An exposed β-strand poses two chemical problems for a binder: its backbone needs hydrogen-bond partners, and its greasy side chains need cover from water. This site, on a META domain-containing protein from Lentzea, combines such a strand with a helix and loop bearing charged groups.

Target sequence: MRELEGAWTVDGLVADGDVSPLPAGVKATISFEEGRIHVHGGCNSGSADGCEVDGRTITFGPLVSTLMLCGPDEMAVEHAVFTVLGRGEVTYRVDGEAVTLTNAEGAGLRLRR

Starting minibinder, 65 residues: GPPGELTVTIVSHSGKVSVDVEVEGVEDPEVVRKLLEVLLARVIAINPDNEEAIQQVRDMIAKYA

Modelled complex:
């Protein structure tokens, strides 16, 4: 819990065990505070209440976000970000200064401070 | 600036994923339809077995055809 608090930059998209960088110029972030997760997916932003950590599992309630149109790179990044988070449950792993979130489908996000 | 936006709630209570959509600040039906097409792709990607949510978004798209 404490190790996750605060703001994180998404610096990689995890799929099939591979980590890909974000396209140049696209910024995505996740923050955890006061039982809430806040997400900026590259274009749109959202949040969910009821964010709890049990062991290495993070769960959270309904994700509410905007959906507006941006360029294709921003839309692609946000699609990946919100798809990872869309079922309200991820596990995390600490690798040095990085944290990787992974859902049950194997998609994930690499985070750095 | 952006042409407009939807506000979307994805609900995953009791293992079900459902979608609640509110249209805000967008009056052009073609823009709303494009946003709903993006939402449809997202809902499918999140859970392709959620037939109720997928059909809900398809019904909304048909409304703006």
């Amino acid at each position: 819990m404490r190790e996750l608090e605060g703001a994180w930059t998404v610096d990689g998209l995890v799929a099939d065990g591979d980590v890909s960088p974000l396209p140049a110029g696209v910024k995505a972030t996740i923050s955890f505070e006061e039982g809430r997760i806040h997400v900026h997916g590259g274009c749109n932003s959202g949040s969910a209440d009821g964010c709890e950590v049990d062991g290495r599992t993070i769960t959270f309630g309904p994700l509410v976000s905007t959906l507006m149109l941006c360029g294709p790179d921003e839309m692609a990044v946000e699609h990946a970000v919100f798809t990872v988070l869309g079922r309200g449950e991820v596990t995390y792993r600490v690798d040095g200064e990085a944290v990787t979130l992974t859902n049950a489908e194997g998609a994930g996000l690499r985070l750095r401070r | 600036g952006p042409p407009g936006e939807l506000t979307v709630t994805i609900v995953s209570h009791s293992g079900k994923v459902s979608v609640d959509v509110e249209v805000e600040g967008v009056e052009d039906p073609e823009v709303v339809r494009k946003l709903l097409e993006v939402l449809l792709a997202r809902v499918i990607a999140i859970n392709p077995d959620n037939e109720e949510a997928i059909q809900q978004v398809r019904d909304m798209i048909a409304k703006y055809a």

The binder's first strand pairs with target residues Leu63 to Leu67. Its first helix covers target Leu67, Met68 and Leu69, then runs past Glu78 and His79 toward Arg87. All structures and binding effects here come from calculation, not experiment. Every substitution is in the binder, and each trial is compared with the parent, the best design so far.

## Trial 1: V11P, K34Q

The predicted effect of V11P with K34Q is negative. Binder Val11 packs against target Pro62, whereas proline only grazes Gly86, and position 34 brushes target Leu69 either way. Binder Arg42 also shifts from target Glu78 and His79 toward Phe82. Proline lacks a backbone NH and may distort the strand, though its effect is not isolated.

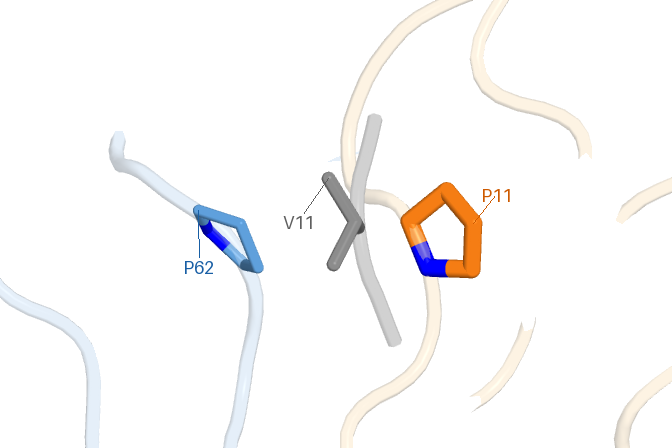
V11P beside target Pro62, with the old side chain gray, the new one orange and target residues blue. The close-ups each come from a single predicted structure, whose polar contacts are dashed; the text follows the consensus of the predictions, so the two can differ.

## Trial 2: S12F

S12F is inferior by the score. Binder Ser12 lies at the fringe of target Arg87 and Gly88, and phenylalanine packs against Arg87. Aromatic rings often suit arginine, so the contacts leave this loss unexplained.

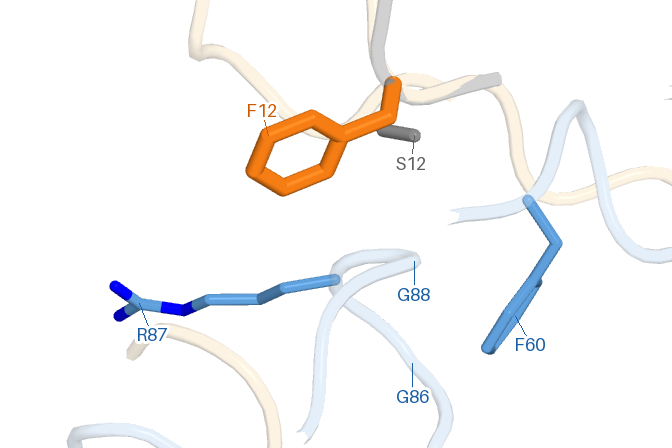
S12F with target Phe60, Gly86, Arg87 and Gly88.

## Trial 3: V8I, N47R

Together, V8I and N47R have a strongly negative predicted effect. In the parent, Val8 pairs with the backbone of target Ser65 and packs on Leu67, while Asn47 hydrogen-bonds to target Arg87. The variant has no reliable placement. Repulsion between two arginines is plausible, as is crowding by isoleucine.

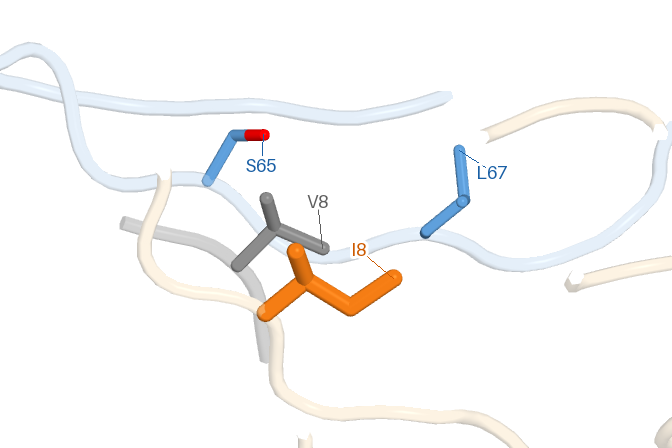
V8I with target Ser65 and Leu67.

## Trial 4: E5Y, N47D

The pair E5Y and N47D is superior by the score. Tyrosine keeps the strand's contacts with target Thr66 and Met68, offering them a broad ring in place of a charge. In the binder's loop, Asp47 turns a hydrogen bond to target Arg87 into a salt bridge, and neighboring Ile46 gains contact with target Thr83. Either substitution could be responsible, and both enter the parent.

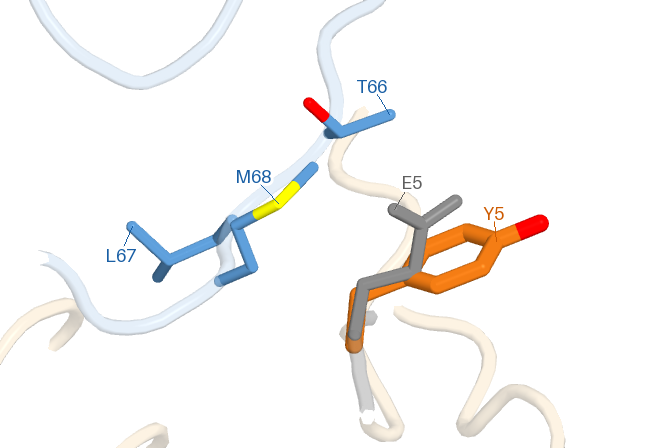
E5Y with target Thr66, Leu67 and Met68.

## Trial 5: L39I

For L39I, the predicted effect is negative. Leu39, in the binder's helix, now only skims target Leu67. Isoleucine packs against it, but binder Leu6 loses its own packing there. Branching nearer the backbone may disturb how these side chains share one target leucine.

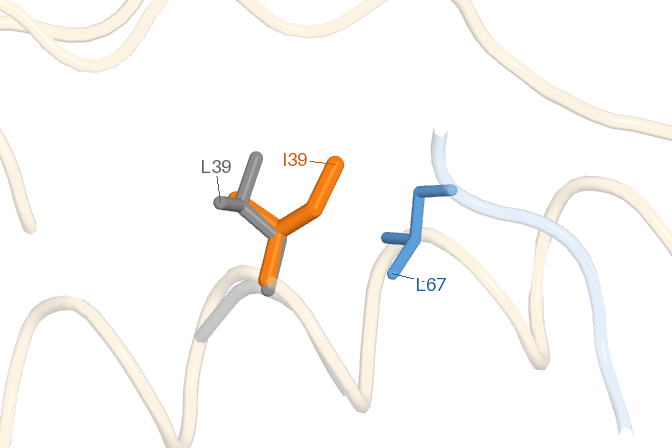
L39I beside target Leu67.

## Trial 6: V17R, L35W, A41M

Combining V17R, L35W and A41M gives a design far inferior by the score, with no dependable binding geometry. Parent Leu35 packs on target Met68 and Leu69. Val17, on the second strand, is marginally in touch with target Gly86 and Arg87, as Ala41 is with His79. All three replacements are larger, so crowding is a reasonable guess.

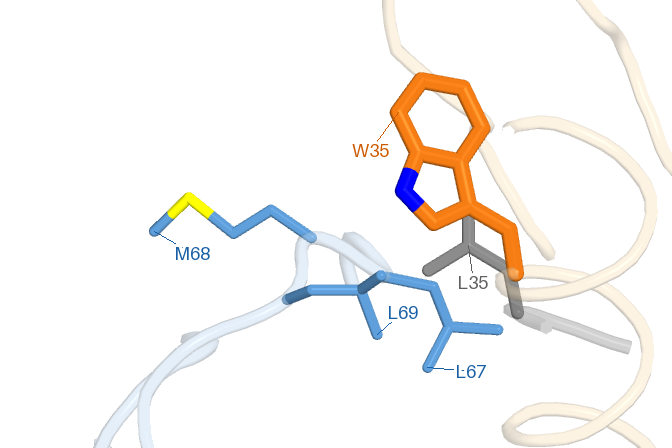
L35W with target Leu67, Met68 and Leu69.

## Trial 7: V11G, R42P

V11G with R42P has a sharply negative predicted effect, and the complex cannot be modelled with confidence. Glycine removes the side chain that meets target Pro62. Proline removes binder Arg42's salt bridge to target Glu78 and its packing on His79 and Phe82. Both may also destabilize the binder, since glycine loosens strands and proline disrupts helices.

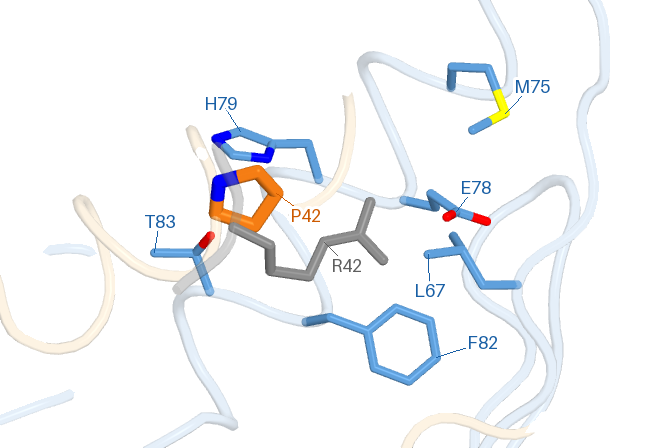
R42P laid onto the parent's pose, with target Leu67, Met75, Glu78, His79, Phe82 and Thr83.

## Trial 8: L6E

L6E alone is far inferior by the score. The backbone hydrogen bond to target Leu67 survives, but the side-chain packing goes, and binder Arg42 loses packing on target Glu78 and His79. A carboxylate probably makes poor cover for leucine, even with the backbone still paired.

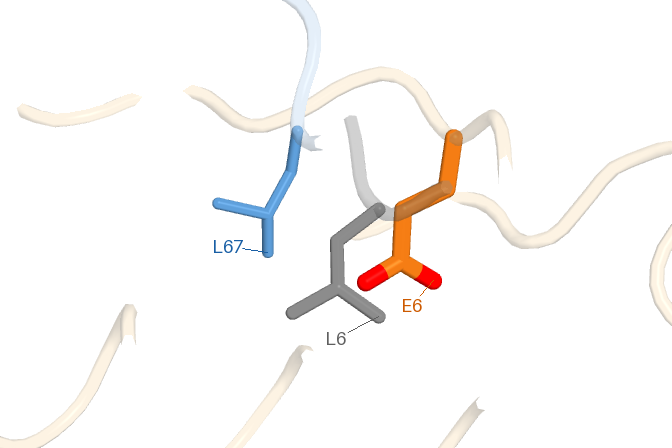
L6E beside target Leu67.

## Trial 9: V11Q

The predicted effect of V11Q is positive, and it is carried forward. Like valine, glutamine packs against target Pro62, so the contacts do not explain the gain. Its methylenes may cover the ring while its amide faces water.

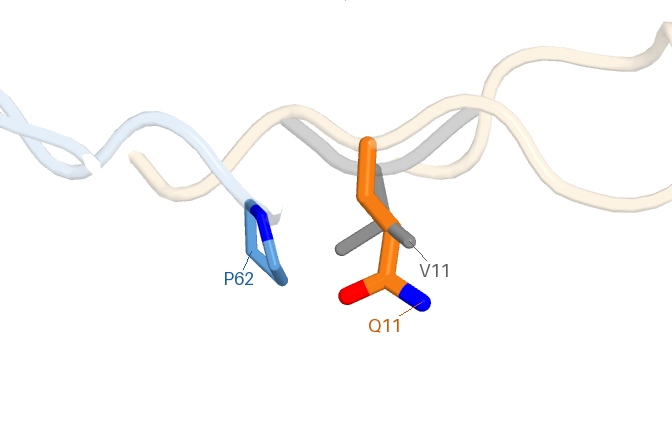
V11Q beside target Pro62.

## Trial 10: T7L, V31Y, K34E

With T7L, V31Y and K34E, the design is superior by the score. Binder Thr7 only grazes target Val64 and Ser65, whereas leucine packs on Val64. In the helix, Val31 has no lasting target contact, but tyrosine packs on target Leu69 and hydrogen-bonds to its backbone. Position 34 packs on Leu69 with either charge. The added coverage probably helps, though the contributions cannot be separated. All three join the parent.

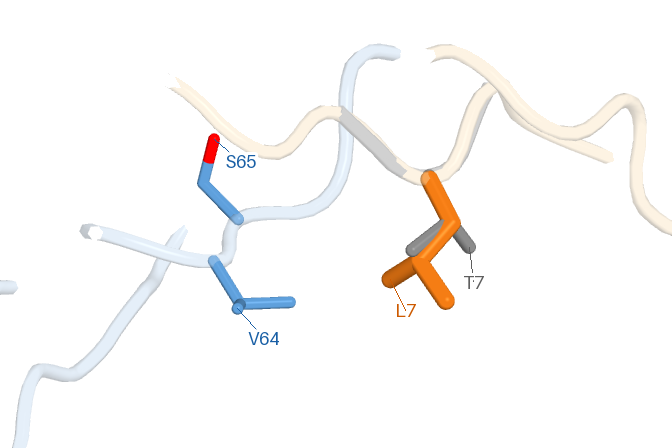
T7L with target Val64 and Ser65.

## Trial 11: G15Q, L35I, L39E

G15Q, L35I and L39E together have a large negative predicted effect. Binder position 15 keeps its backbone hydrogen bond to target Arg87. Ile35 trades target Met68 for Leu67, and Glu39 presses against Leu67 as binder Val38 loses it. Placing a charge against this hydrophobic side chain is a likely cost, although not an isolated one.

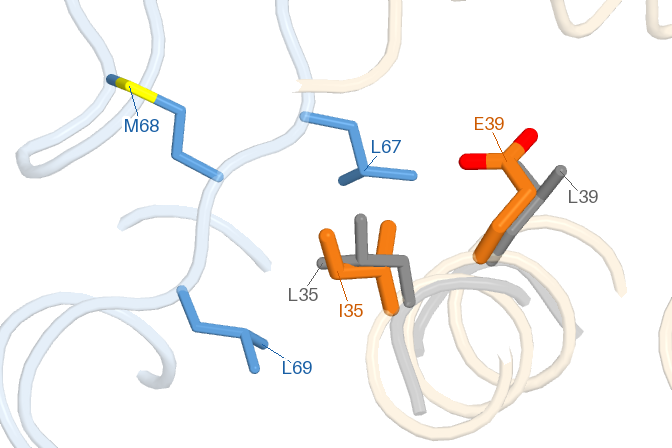
L35I and L39E with target Leu67, Met68 and Leu69.

## Trial 12: L39K

By the score, L39K is far inferior. Lysine touches target Leu67 as lightly as leucine does, yet binder Val38 moves from Leu67 to Met75, and Tyr5 loses target Thr66 and Met68. Since isoleucine also falls short, position 39 seems to need leucine's shape as well as its hydrophobicity, perhaps to support its neighbors.

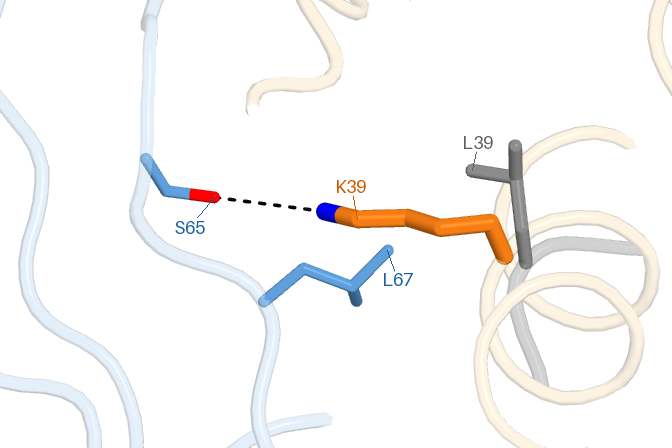
L39K with target Ser65 and Leu67.

## Trial 13: Y5I, A41R, R42K

The predicted effect of Y5I, A41R and R42K is strongly negative. Ile5 gives up tyrosine's packing on target Thr66 and Met68, and Arg41, like alanine, only brushes His79. Lys42 keeps the salt bridge to target Glu78 but loses His79 and Phe82, suggesting that arginine's flat guanidinium supplies more than charge. Binder Tyr31 also loses its hydrogen bond, so several losses may add up.

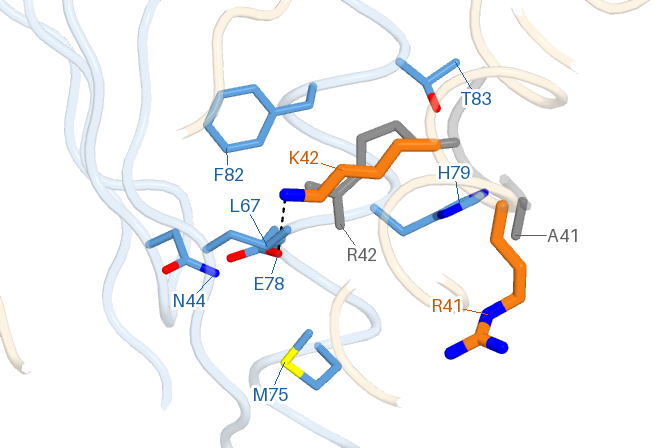
R42K and A41R with target Asn44, Leu67, Met75, Glu78, His79, Phe82 and Thr83.

## Trial 14: L35F, R42Y

L35F plus R42Y is far inferior by the score, leaving the binder's position uncertain. Tyrosine cannot reproduce the salt bridge to target Glu78, and phenylalanine may fit poorly where leucine meets Met68 and Leu69. Either could account for the result.

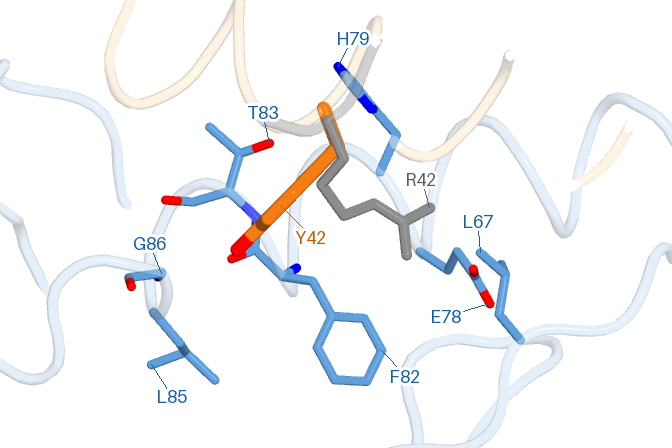
R42Y laid onto the parent's pose, with target Leu67, Glu78, His79, Phe82, Thr83, Leu85 and Gly86.

## Trial 15: S12H, L35F, D47Y

For S12H, L35F and D47Y, the predicted effect is heavily negative, and no trustworthy complex emerges. Parent Ser12 and Asp47 both pack on target Arg87, and tyrosine removes the charge behind Asp47's salt bridge. Every variant with an aromatic residue at binder position 35 lacks a reliable pose, but each carries other substitutions too.

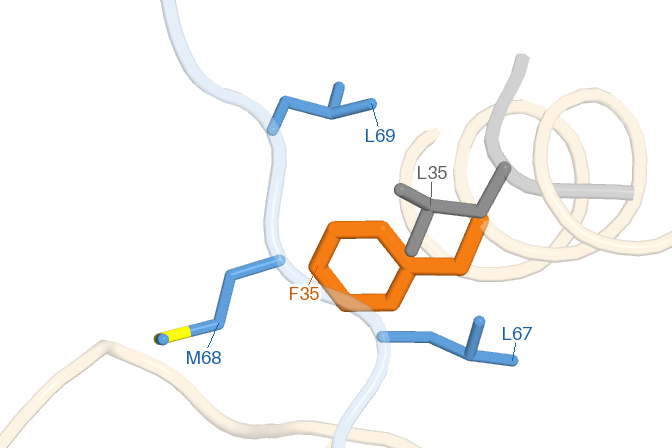
L35F with target Leu67, Met68 and Leu69.

## Trial 16: L6F

L6F proves far inferior by the score. Phenylalanine retains both the backbone hydrogen bond and the packing with target Leu67. Around it, however, binder Tyr5 loses target Thr66, Leu7 loses Val64, and Val38 loses Leu67. Taken with L6E, this suggests that position 6 needs a hydrophobic side chain of the right size.

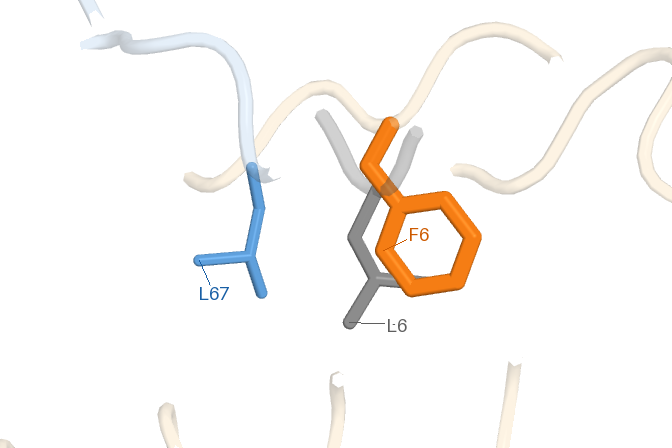
L6F beside target Leu67.

## What the predictions favor

The best design comes from trial 10 and carries E5Y, T7L, V11Q, V31Y, K34E and N47D. It is far superior to the start by the score, and its interface is modelled with confidence.

Final sequence: GPPGYLLVTIQSHSGKVSVDVEVEGVEDPEYVRELLEVLLARVIAIDPDNEEAIQQVRDMIAKYA

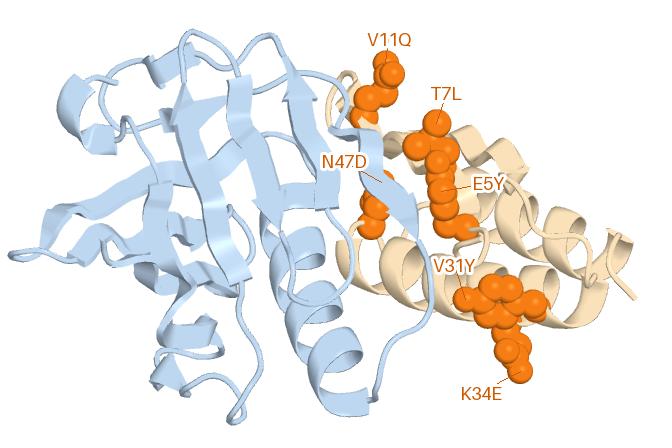
The final complex, with the target pale blue, the binder pale orange and side chains that differ from the start as orange spheres.

The predictions favor a binder strand whose positions 6, 8 and 10 pair with the backbone of target Leu67, Ser65 and Leu63. Around target Leu67 to Leu69, they favor closely fitted aliphatic side chains: binder Leu6, Val8, Leu35 and Val38, with Leu39 alongside. Charge belongs where it has a partner, with binder Arg42 against target Glu78, His79 and Phe82, and binder Asp47 against target Arg87.

Along the edges, binder Gln11 is favored over valine at target Pro62. Binder Tyr5 on target Thr66 and Met68, Leu7 on Val64, and Tyr31 and Glu34 on Leu69 also belong to improved designs, though they are supported only in combination, as is Asp47.

The clearest things to avoid are glutamate or phenylalanine at binder position 6, lysine or isoleucine at 39, and phenylalanine at 12. Combined trials also caution against aromatics at 35, proline or glycine at 11, replacing Arg42, and arginine or tyrosine at 47.